Nanobody variants against the sulfur carrier protein ThiS

The target was the sulfur carrier protein ThiS from a Verrucomicrobiota bacterium.

Target sequence: MKTEMGKIIVNGEMRECLLPCTVADLLKELDLKPTQVVVERNGEVLPKARMASVLLHHGDSVEIILPVAGG

Starting nanobody, numbered sequentially rather than by an antibody scheme: QVQLAESGGGLVQAGGSLRLSCAASGRLSSFFVLGWFRQAPGKERDFVAGIFTSDGETYYADSVKGRFTITRDNYKNTLYLQMDSLKPEDTAVYYCKGRSGSGRYGSGYSVWGQGTLVTVSS

Modelled complex:
């Protein structure tokens, strides 16, 4: 599979990376585990089971949400 | 928080043009990035076009490059999508999105409009 540098928006910040890549690949680059986060892709929650198969493309908007620990 | 509302959707013949508007309830500059996304029936929501508010840099999905133009009017606090050379595959609900800028996880917020339907008939 051919990849090229492209742009995605992660939590409002532009990130250049080789695309396409999976959501799991992105999390690994950020040193995050799927069990630690909730991920939305283009405004839609992405179940953990799909993170290793769903591809990100140029322009995609990703929200990575760390659940608040109890106070 | 600033709210967003889309308008301008409708029925248009292939080859035609349409301009979508996204009115903000406050300043567009309160967002770091603004964009248009679309969701066709039975498909996931996909990126269409985006603009960074600080420098006006634009970026587009390959499928619309050369046909669609994202612009903004900071006086009217309105984001636009000019859609030319429309094709039936452009049929979708179009959503406007704003994201407040932040580099930290869990900070800032996103706002989505309610969507406006564009139907392109052959």
């Amino acid at each position: 599979m051919k990849t090229e540098m492209g742009k995605i928006i992660v939590n409002g910040e532009m990130r250049e990376c080789l695309l396409p890549c999976t959501v799991a690949d992105l999390l690994k680059e950020l040193d995050l585990k799927p069990t630690q986060v909730v991920v939305e892709r283009n405004g839609e929650v992405l179940p953990k089971a799909r993170m290793a198969s769903v591809l990100l493309h140029h322009g995609d908007s990703v929200e990575i949400i760390l659940p608040v620990a109890g106070g | 928080q600033v709210q967003l509302a889309e308008s301008g959707g409708g029925l248009v013949q292939a080859g035609g043009s349409l301009r979508l508007s996204c009115a903000a309830s406050g300043r567009l500059s309160s967002f770091f990035v603004l964009g248009w996304f679309r969701q066709a029936p039975g498909k996931e929501r996909d990126f269409v076009a985006g603009i960074f508010t600080s420098d006006g840099e634009t970026y587009y999905a390959d499928s619309v490059k050369g046909r669609f133009t994202i612009t903004r009017d900071n006086y009217k606090n309105t984001l636009y999508l000019q859609m030319d050379s429309l094709k039936p595959e452009d049929t979708a609900v179009y959503y406007c999105k704003g994201r407040s800028g932040s580099g930290r996880y869990g900070s800032g917020y996103s706002v989505w409009g309610q969507g406006t339907l564009v139907t392109v008939s052959s």

All structures, and every verdict on whether binding improved, worsened or held steady, were computed rather than measured.

1. With F32→Q/R99→Y, predicted affinity stayed about level, and the starting design remained the running best. In CDR1, Q32 lost the faint contact F32 had made with target G12. In CDR3, Y99 gave up arginine's salt bridge to target E63 but still lay against target N11, G12 and E63 and hydrogen-bonded to the N11 backbone. A long polar side chain could apparently do much of arginine's job without the charge.

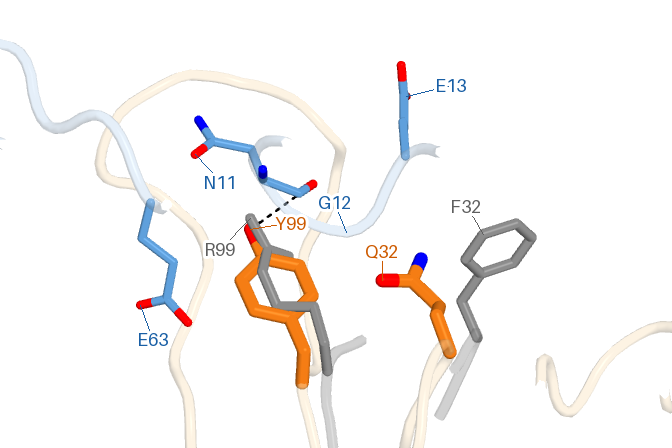
R99→Y and F32→Q are shown near target N11, G12, E13 and E63, with old side chains gray, new ones orange and target residues blue. In every panel, a dashed line is a polar contact in that particular model; the text follows the consensus of the predictions, so the two can differ.

2. The CDR3 pair G103→N/R104→D was predicted to diminish binding and was dropped. G103 had only grazed target E13, and R104 target N11, yet the variant could not be placed reliably. Losing glycine's flexibility or reversing a charge near an acidic surface might have been responsible, but such light contacts did not settle the matter.

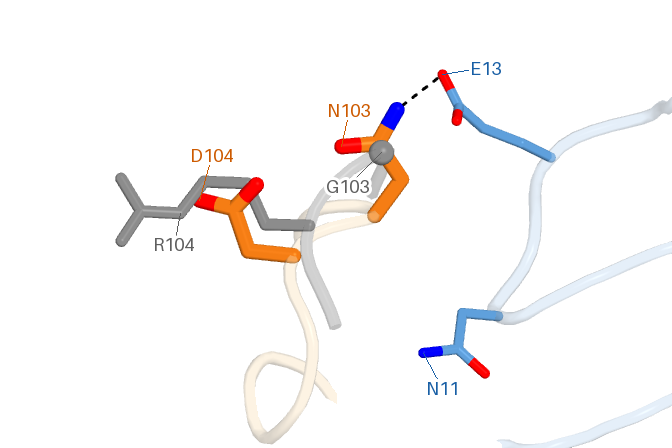
G103→N and R104→D are shown with target N11 and E13.

3. V33→I/F52→M left the modelled interaction essentially unchanged and was not kept. The longer I33 in CDR1 rested against target I9, which valine had scarcely reached. In CDR2, M52 kept phenylalanine's contact with target M14 but lost the one with I9, while binder Y59 gained contact with M14. Hydrophobic coverage of these strand residues seemed to have been redistributed with little net gain.

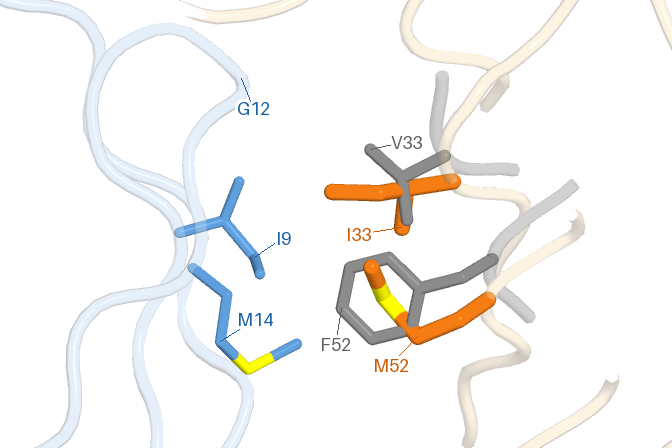
F52→M and V33→I are shown with target I9, G12 and M14.

4. Predicted binding was much the same after S102→G/G106→S, so the running best stood. G102 skimmed target N11, G12 and E13 just as serine had. S106 retained a faint contact with target N11 and lost another with I64. Exchanging small residues at these lightly engaged CDR3 positions altered little.

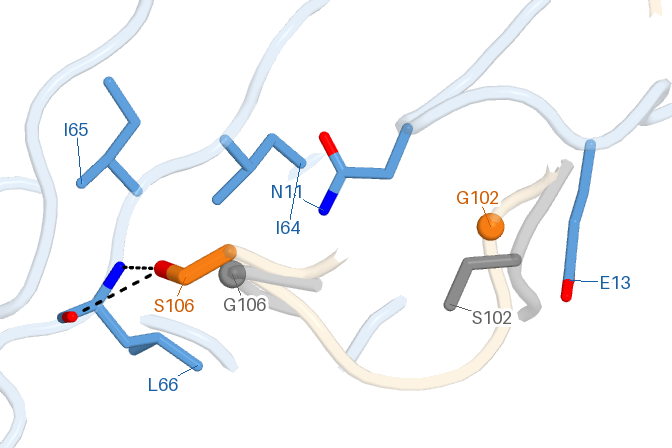
S102→G and G106→S are shown with target N11, E13, I64, I65 and L66.

5. Predicted affinity fell sharply with R99→L/S107→A, and the variant was discarded. No dependable binding arrangement emerged. Leucine could supply neither R99's hydrogen bond to the target N11 backbone nor its salt bridge to target E63. Since S107 had no lasting contact with the target, position 99 was the likelier cause, though it was not tested alone.

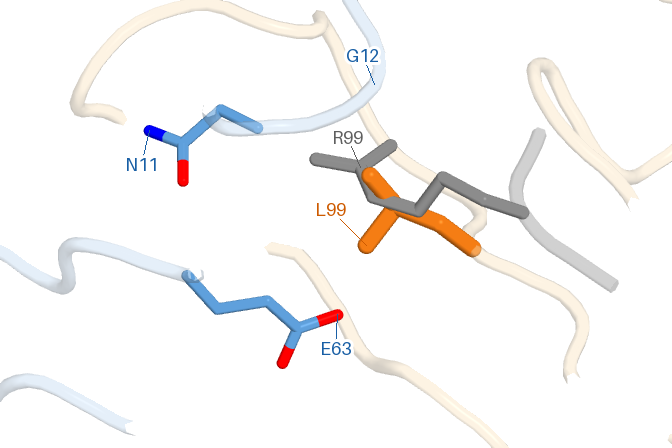
R99→L is shown with target N11, G12 and E63.

6. V33→Y/Y59→L was predicted to boost binding and became the running best. Y33 settled against target I9, where valine had made only marginal contact. In CDR2, Y59 had covered target I9 and G59, whereas L59 lay against target K7, whose long carbon chain can accommodate a hydrophobic neighbour. Binder K97 also gained close contact with target S61. The substitutions may have cooperated, with one tyrosine taking over I9 as the other was removed.

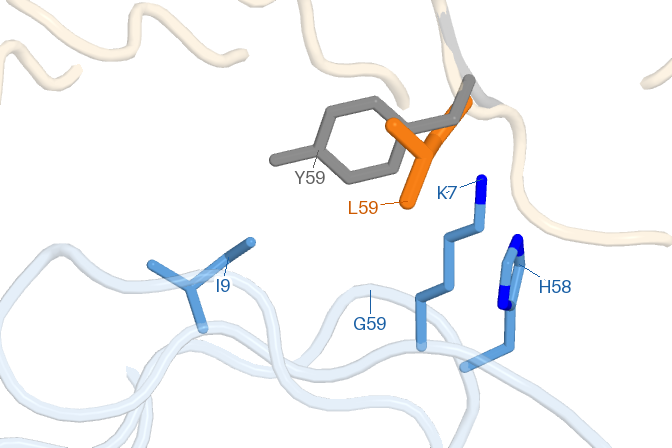
Y59→L is shown with target K7, I9, H58 and G59.

7. The Y33→I/R99→Q variant was expected to be a much weaker binder and was set aside. Its position on the target was uncertain. It removed the ring on target I9 together with the arginine spanning target N11 and E63. Isoleucine had been tolerated at 33 in an earlier background, which cast some suspicion on the shorter, neutral Q99, but either change could have contributed.

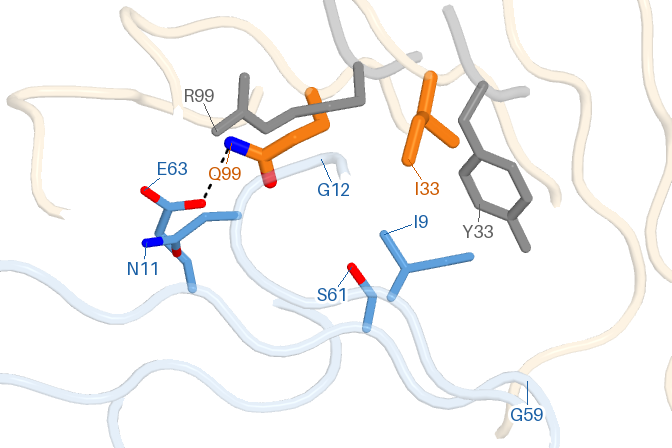
R99→Q and Y33→I are shown with target I9, N11, G12, G59, S61 and E63.

8. Y33→Q/Y105→K gave a far poorer predicted binder, with no trustworthy placement, and was not retained. Y33 had covered target I9, while Y105 in CDR3 had lain against target N11 and the hydrophobic group of L32, I64 and L66. A polar amide and a charged lysine were probably poor replacements for aromatic rings on these largely nonpolar surfaces.

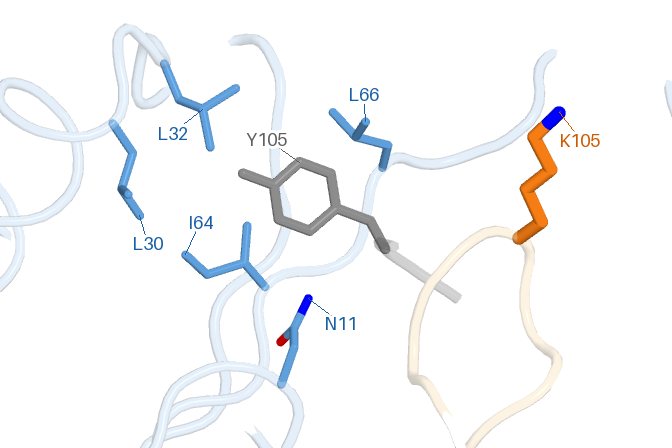
Y105→K is shown with target N11, L30, L32, I64 and L66, with the variant laid onto the earlier design's pose.

9. With Y33→F/L59→Y, the modelled interaction became much weaker, and the running best was unchanged. The variant, which removed leucine from target K7, had no well-defined binding mode. It differed from the starting design only in having F33 instead of V33, so phenylalanine seemed unsuitable there, at least alongside binder Y59. The two rings may have competed for space at target I9. No hydrogen bond had been seen from Y33 to show that its hydroxyl mattered.

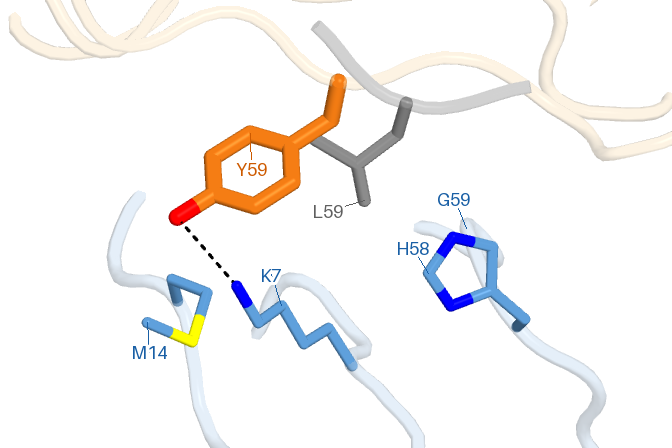
L59→Y is shown with target K7, M14, H58 and G59.

10. Y33→M/S110→R was predicted to diminish binding greatly and was dropped. The complex could not be modelled with confidence. Y33 had rested on target I9, and S110 in CDR3 had hydrogen-bonded to target E63. Although arginine complements glutamate, binder K97 and R99 already paired with E63, so more bulk and positive charge may have crowded the site. Losing the ring at 33 was another possible cause.

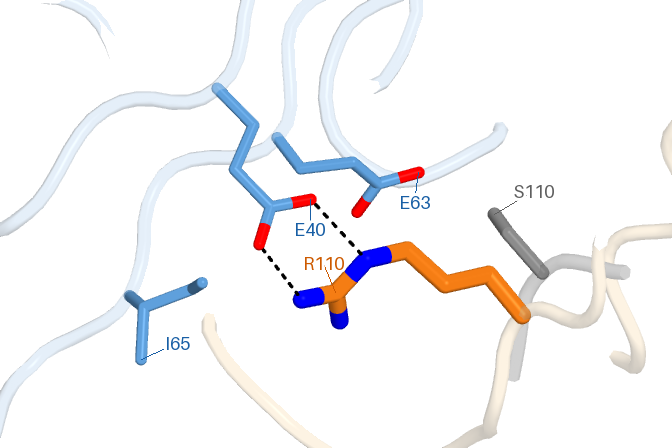
S110→R is shown with target E40, E63 and I65.

11. A steep fall in predicted affinity followed R99→F/G103→L, which was not carried forward. No reliable placement was found. The phenylalanine side chain could form neither of R99's polar bonds to target N11 and E63. G103 had made a backbone-to-backbone hydrogen bond with target N11 in the running best, and leucine may have disfavored the loop shape needed for it.

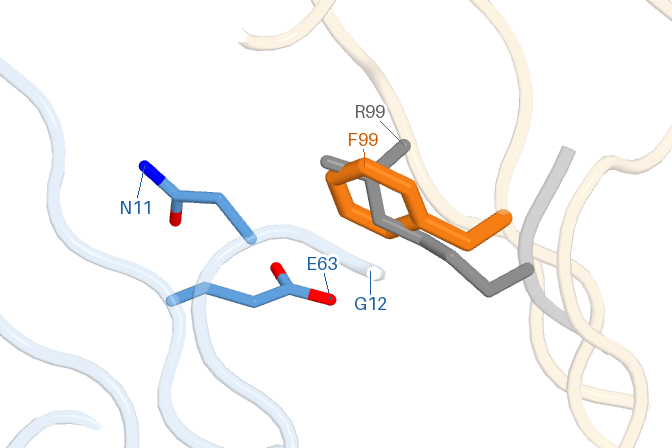
R99→F is shown with target N11, G12 and E63.

12. Predicted affinity rose with F32→N/S102→N, making this the new running best. F32 had lacked any consistent target contact, whereas N32 hydrogen-bonded to the backbone of target G12. N102 kept serine's contact with G12 and extended it to target E13. Small amides plausibly suited this turn, where glycine leaves the backbone accessible, although their separate contributions were unknown.

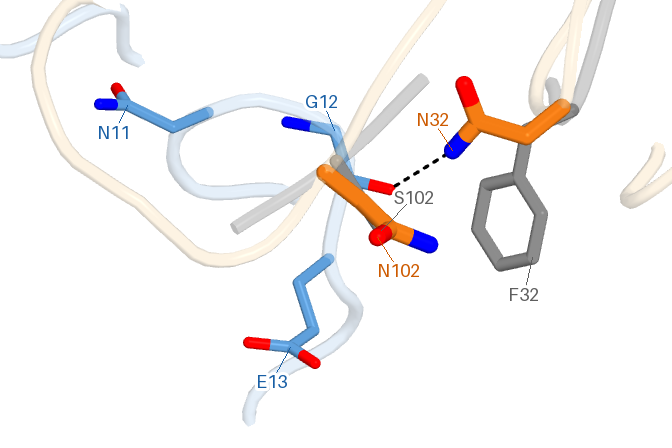
S102→N and F32→N are shown with target N11, G12 and E13.

13. R99→W/G106→E made the modelled interaction far weaker and was discarded. W99 still lay against target N11, G12 and E63, but a hydrogen bond to E63 replaced the salt bridge, and the bond to the N11 backbone disappeared. Binder N32 also lost its bond to target G12. E106 only brushed target V68, where glycine had brushed N11 and I64. The bulky indole or the added acid may have disturbed the fit around the turn.

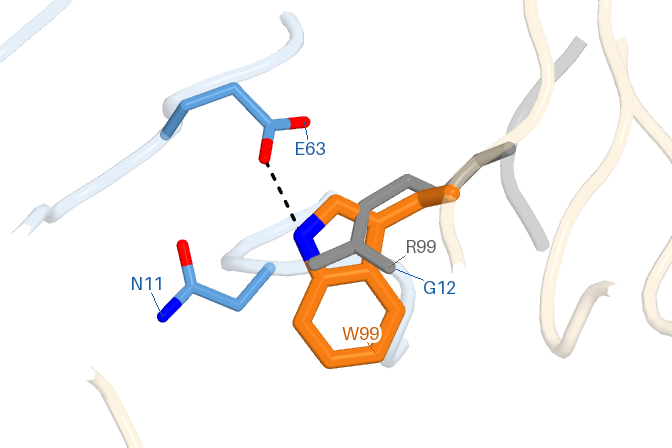
R99→W is shown with target N11, G12 and E63.

14. N32→H/Y33→V was a poorer predicted binder and was not adopted. H32 preserved the hydrogen bond to the target G12 backbone. V33, however, touched target G12 instead of I9, and binder K97 lost its close fit against target S61. With the bond at 32 intact, reduced coverage of I9 was the more apparent explanation.

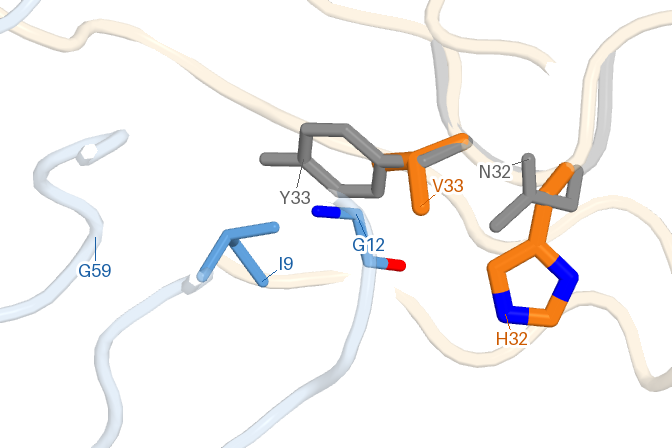
Y33→V and N32→H are shown with target I9, G12 and G59.

15. After L59→I/S110→I, predicted affinity fell a long way, so the running best stayed. I59 kept contact with target K7 and added H58, while I110 pressed against target E63, which serine now only grazed. Binder D46 lost its salt bridge to target R41, and binder K97 fitted less closely against target S61. The new contacts evidently did not compensate, perhaps because a nonpolar group suited the E63 carboxylate poorly.

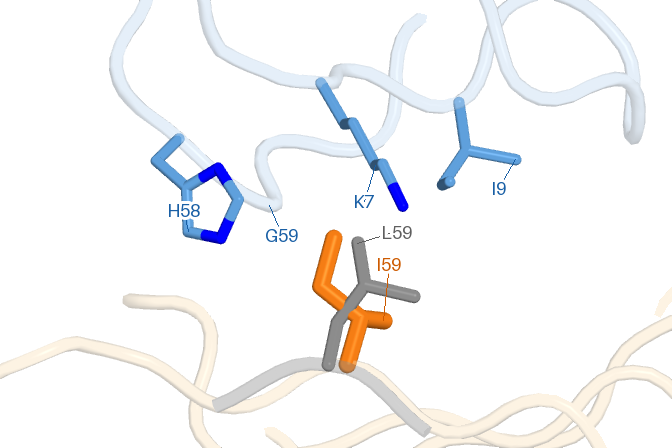
L59→I is shown with target K7, I9, H58 and G59.

16. L59→I/S110→D was expected to be a much weaker binder and was dropped. I59 touched target H58 instead of K7, and binder F47 also reached H58. D110 put a negative charge beside target E63, while binder K97 lost its salt bridge to E63 and binder R99 lost its close fit against it. Repulsion was a reasonable explanation, but I59 was shared with the previous variant and could have harmed both.

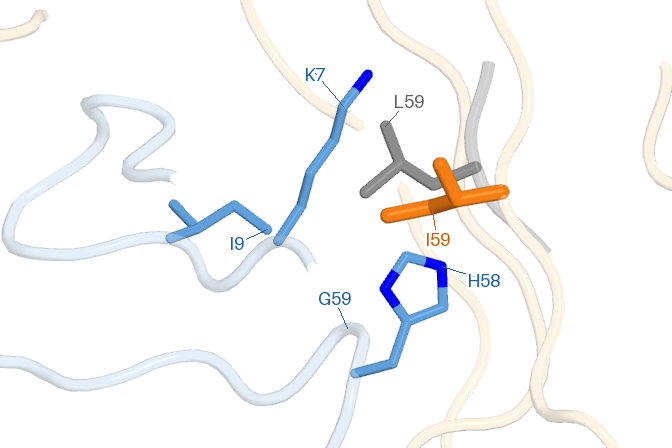
L59→I is shown beside target K7, I9, H58 and G59.

17. The modelled interaction grew stronger with F52→M/S100→T, which became the running best. M52 lay against target M14 as phenylalanine had, and binder E57 and L59 now joined it there. T100 in CDR3, like serine, made no persistent target contact. Binder R99 lost its hydrogen bond to the target N11 backbone, and binder R45 lost a backbone bond to target R41. Flexible methionine may have let CDR2 close around M14, though M52 had brought no net gain when paired with I33 earlier, and T100 could have acted indirectly.

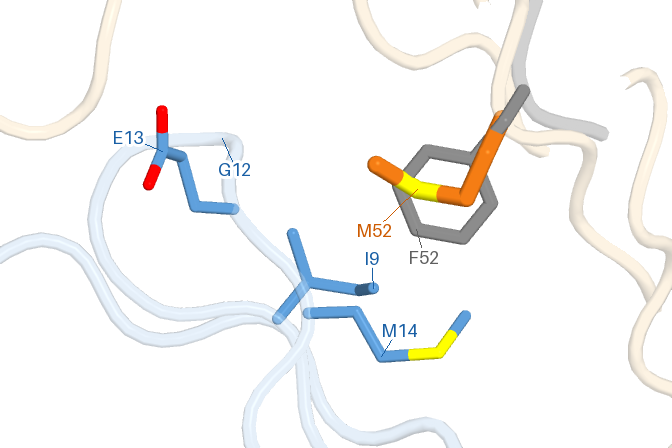
F52→M is shown with target I9, G12, E13 and M14.

18. Y33→R/Y105→P was predicted to diminish binding severely and was not kept. R33 retained tyrosine's contacts with target I9 and G12, reached E13 and hydrogen-bonded to the G12 backbone, while binder N32 lost its own bond there. P105 touched target L66 but left L32 and I64 uncovered. Binder R45 and R99 regained hydrogen bonds, yet these apparently could not offset the lost aromatic contacts or a possible distortion of CDR3 by proline.

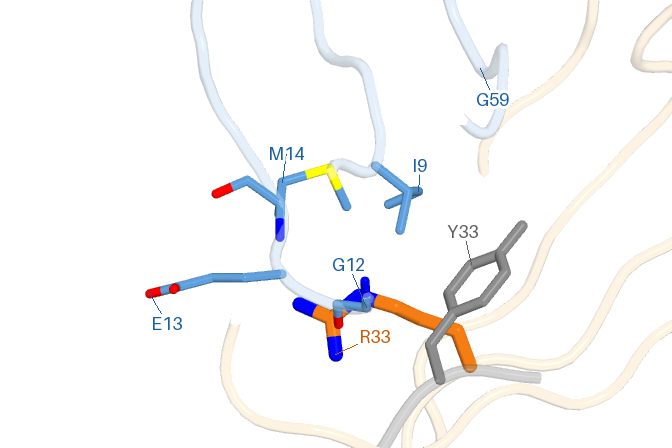
Y33→R is shown with target I9, G12, E13, M14 and G59.

19. With N32→D/Y33→S, predicted affinity fell heavily, and the running best stood. Neither new residue held a stable contact with the target. Aspartate lacks the amide donor that N32 had probably offered to the target G12 backbone, and serine was presumably too small to cover target I9 and G12. Binder R99 recovered its bond to the target N11 backbone, which was not enough.

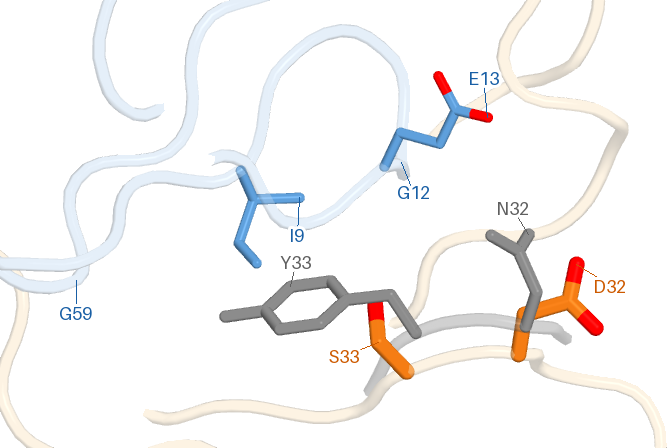
Y33→S and N32→D are shown with target I9, G12, E13 and G59.

The best design overall was variant 17, carrying F32→N/V33→Y/F52→M/Y59→L/S100→T/S102→N. It was a far better predicted binder than the starting nanobody, although its modelled interface was only moderately certain.

Final sequence: QVQLAESGGGLVQAGGSLRLSCAASGRLSSFNYLGWFRQAPGKERDFVAGIMTSDGETLYADSVKGRFTITRDNYKNTLYLQMDSLKPEDTAVYYCKGRTGNGRYGSGYSVWGQGTLVTVSS

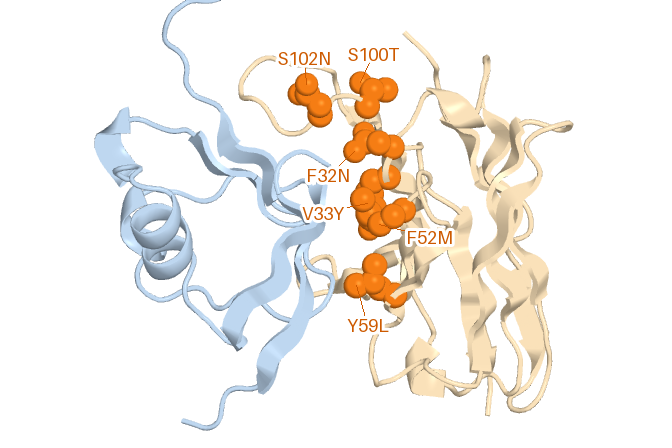
The whole final complex is shown with the target pale blue, the binder pale orange and side chains that differ from the start as orange spheres.

The predictions favored hydrophobic coverage of target I9, M14 and the stem of K7, supplied by binder Y33, M52 and L59, with binder E57 pairing with the K7 charge. At the target's N11–E13 turn they favored a compact hydrogen-bond donor at binder 32, accompanied by N102, and retention of G103. Target E63 was best served by binder K97 and R99 beside a small, neutral S110, while target L32, I64 and L66 suited the broad ring of binder Y105.

The framework contacts were never varied but persisted in the final model. Binder F37, R45 and W112 surrounded target N42, and binder F47 lay against target G59. Binder Q39 hydrogen-bonded to target E44, and the binder's own E44 formed salt bridges with target R41 and R50.

Because substitutions came in pairs, the cautions were provisional. The predictions disfavored replacing binder Y33 or Y105, putting isoleucine at 59 or aspartate at 32, and placing bulk or negative charge at 110. At 99, only tyrosine had stood in for arginine without a predicted loss. Overall, they favored keeping the nonpolar patches covered and the basic residues at target E63, since extra contacts elsewhere did not make up for disturbing them.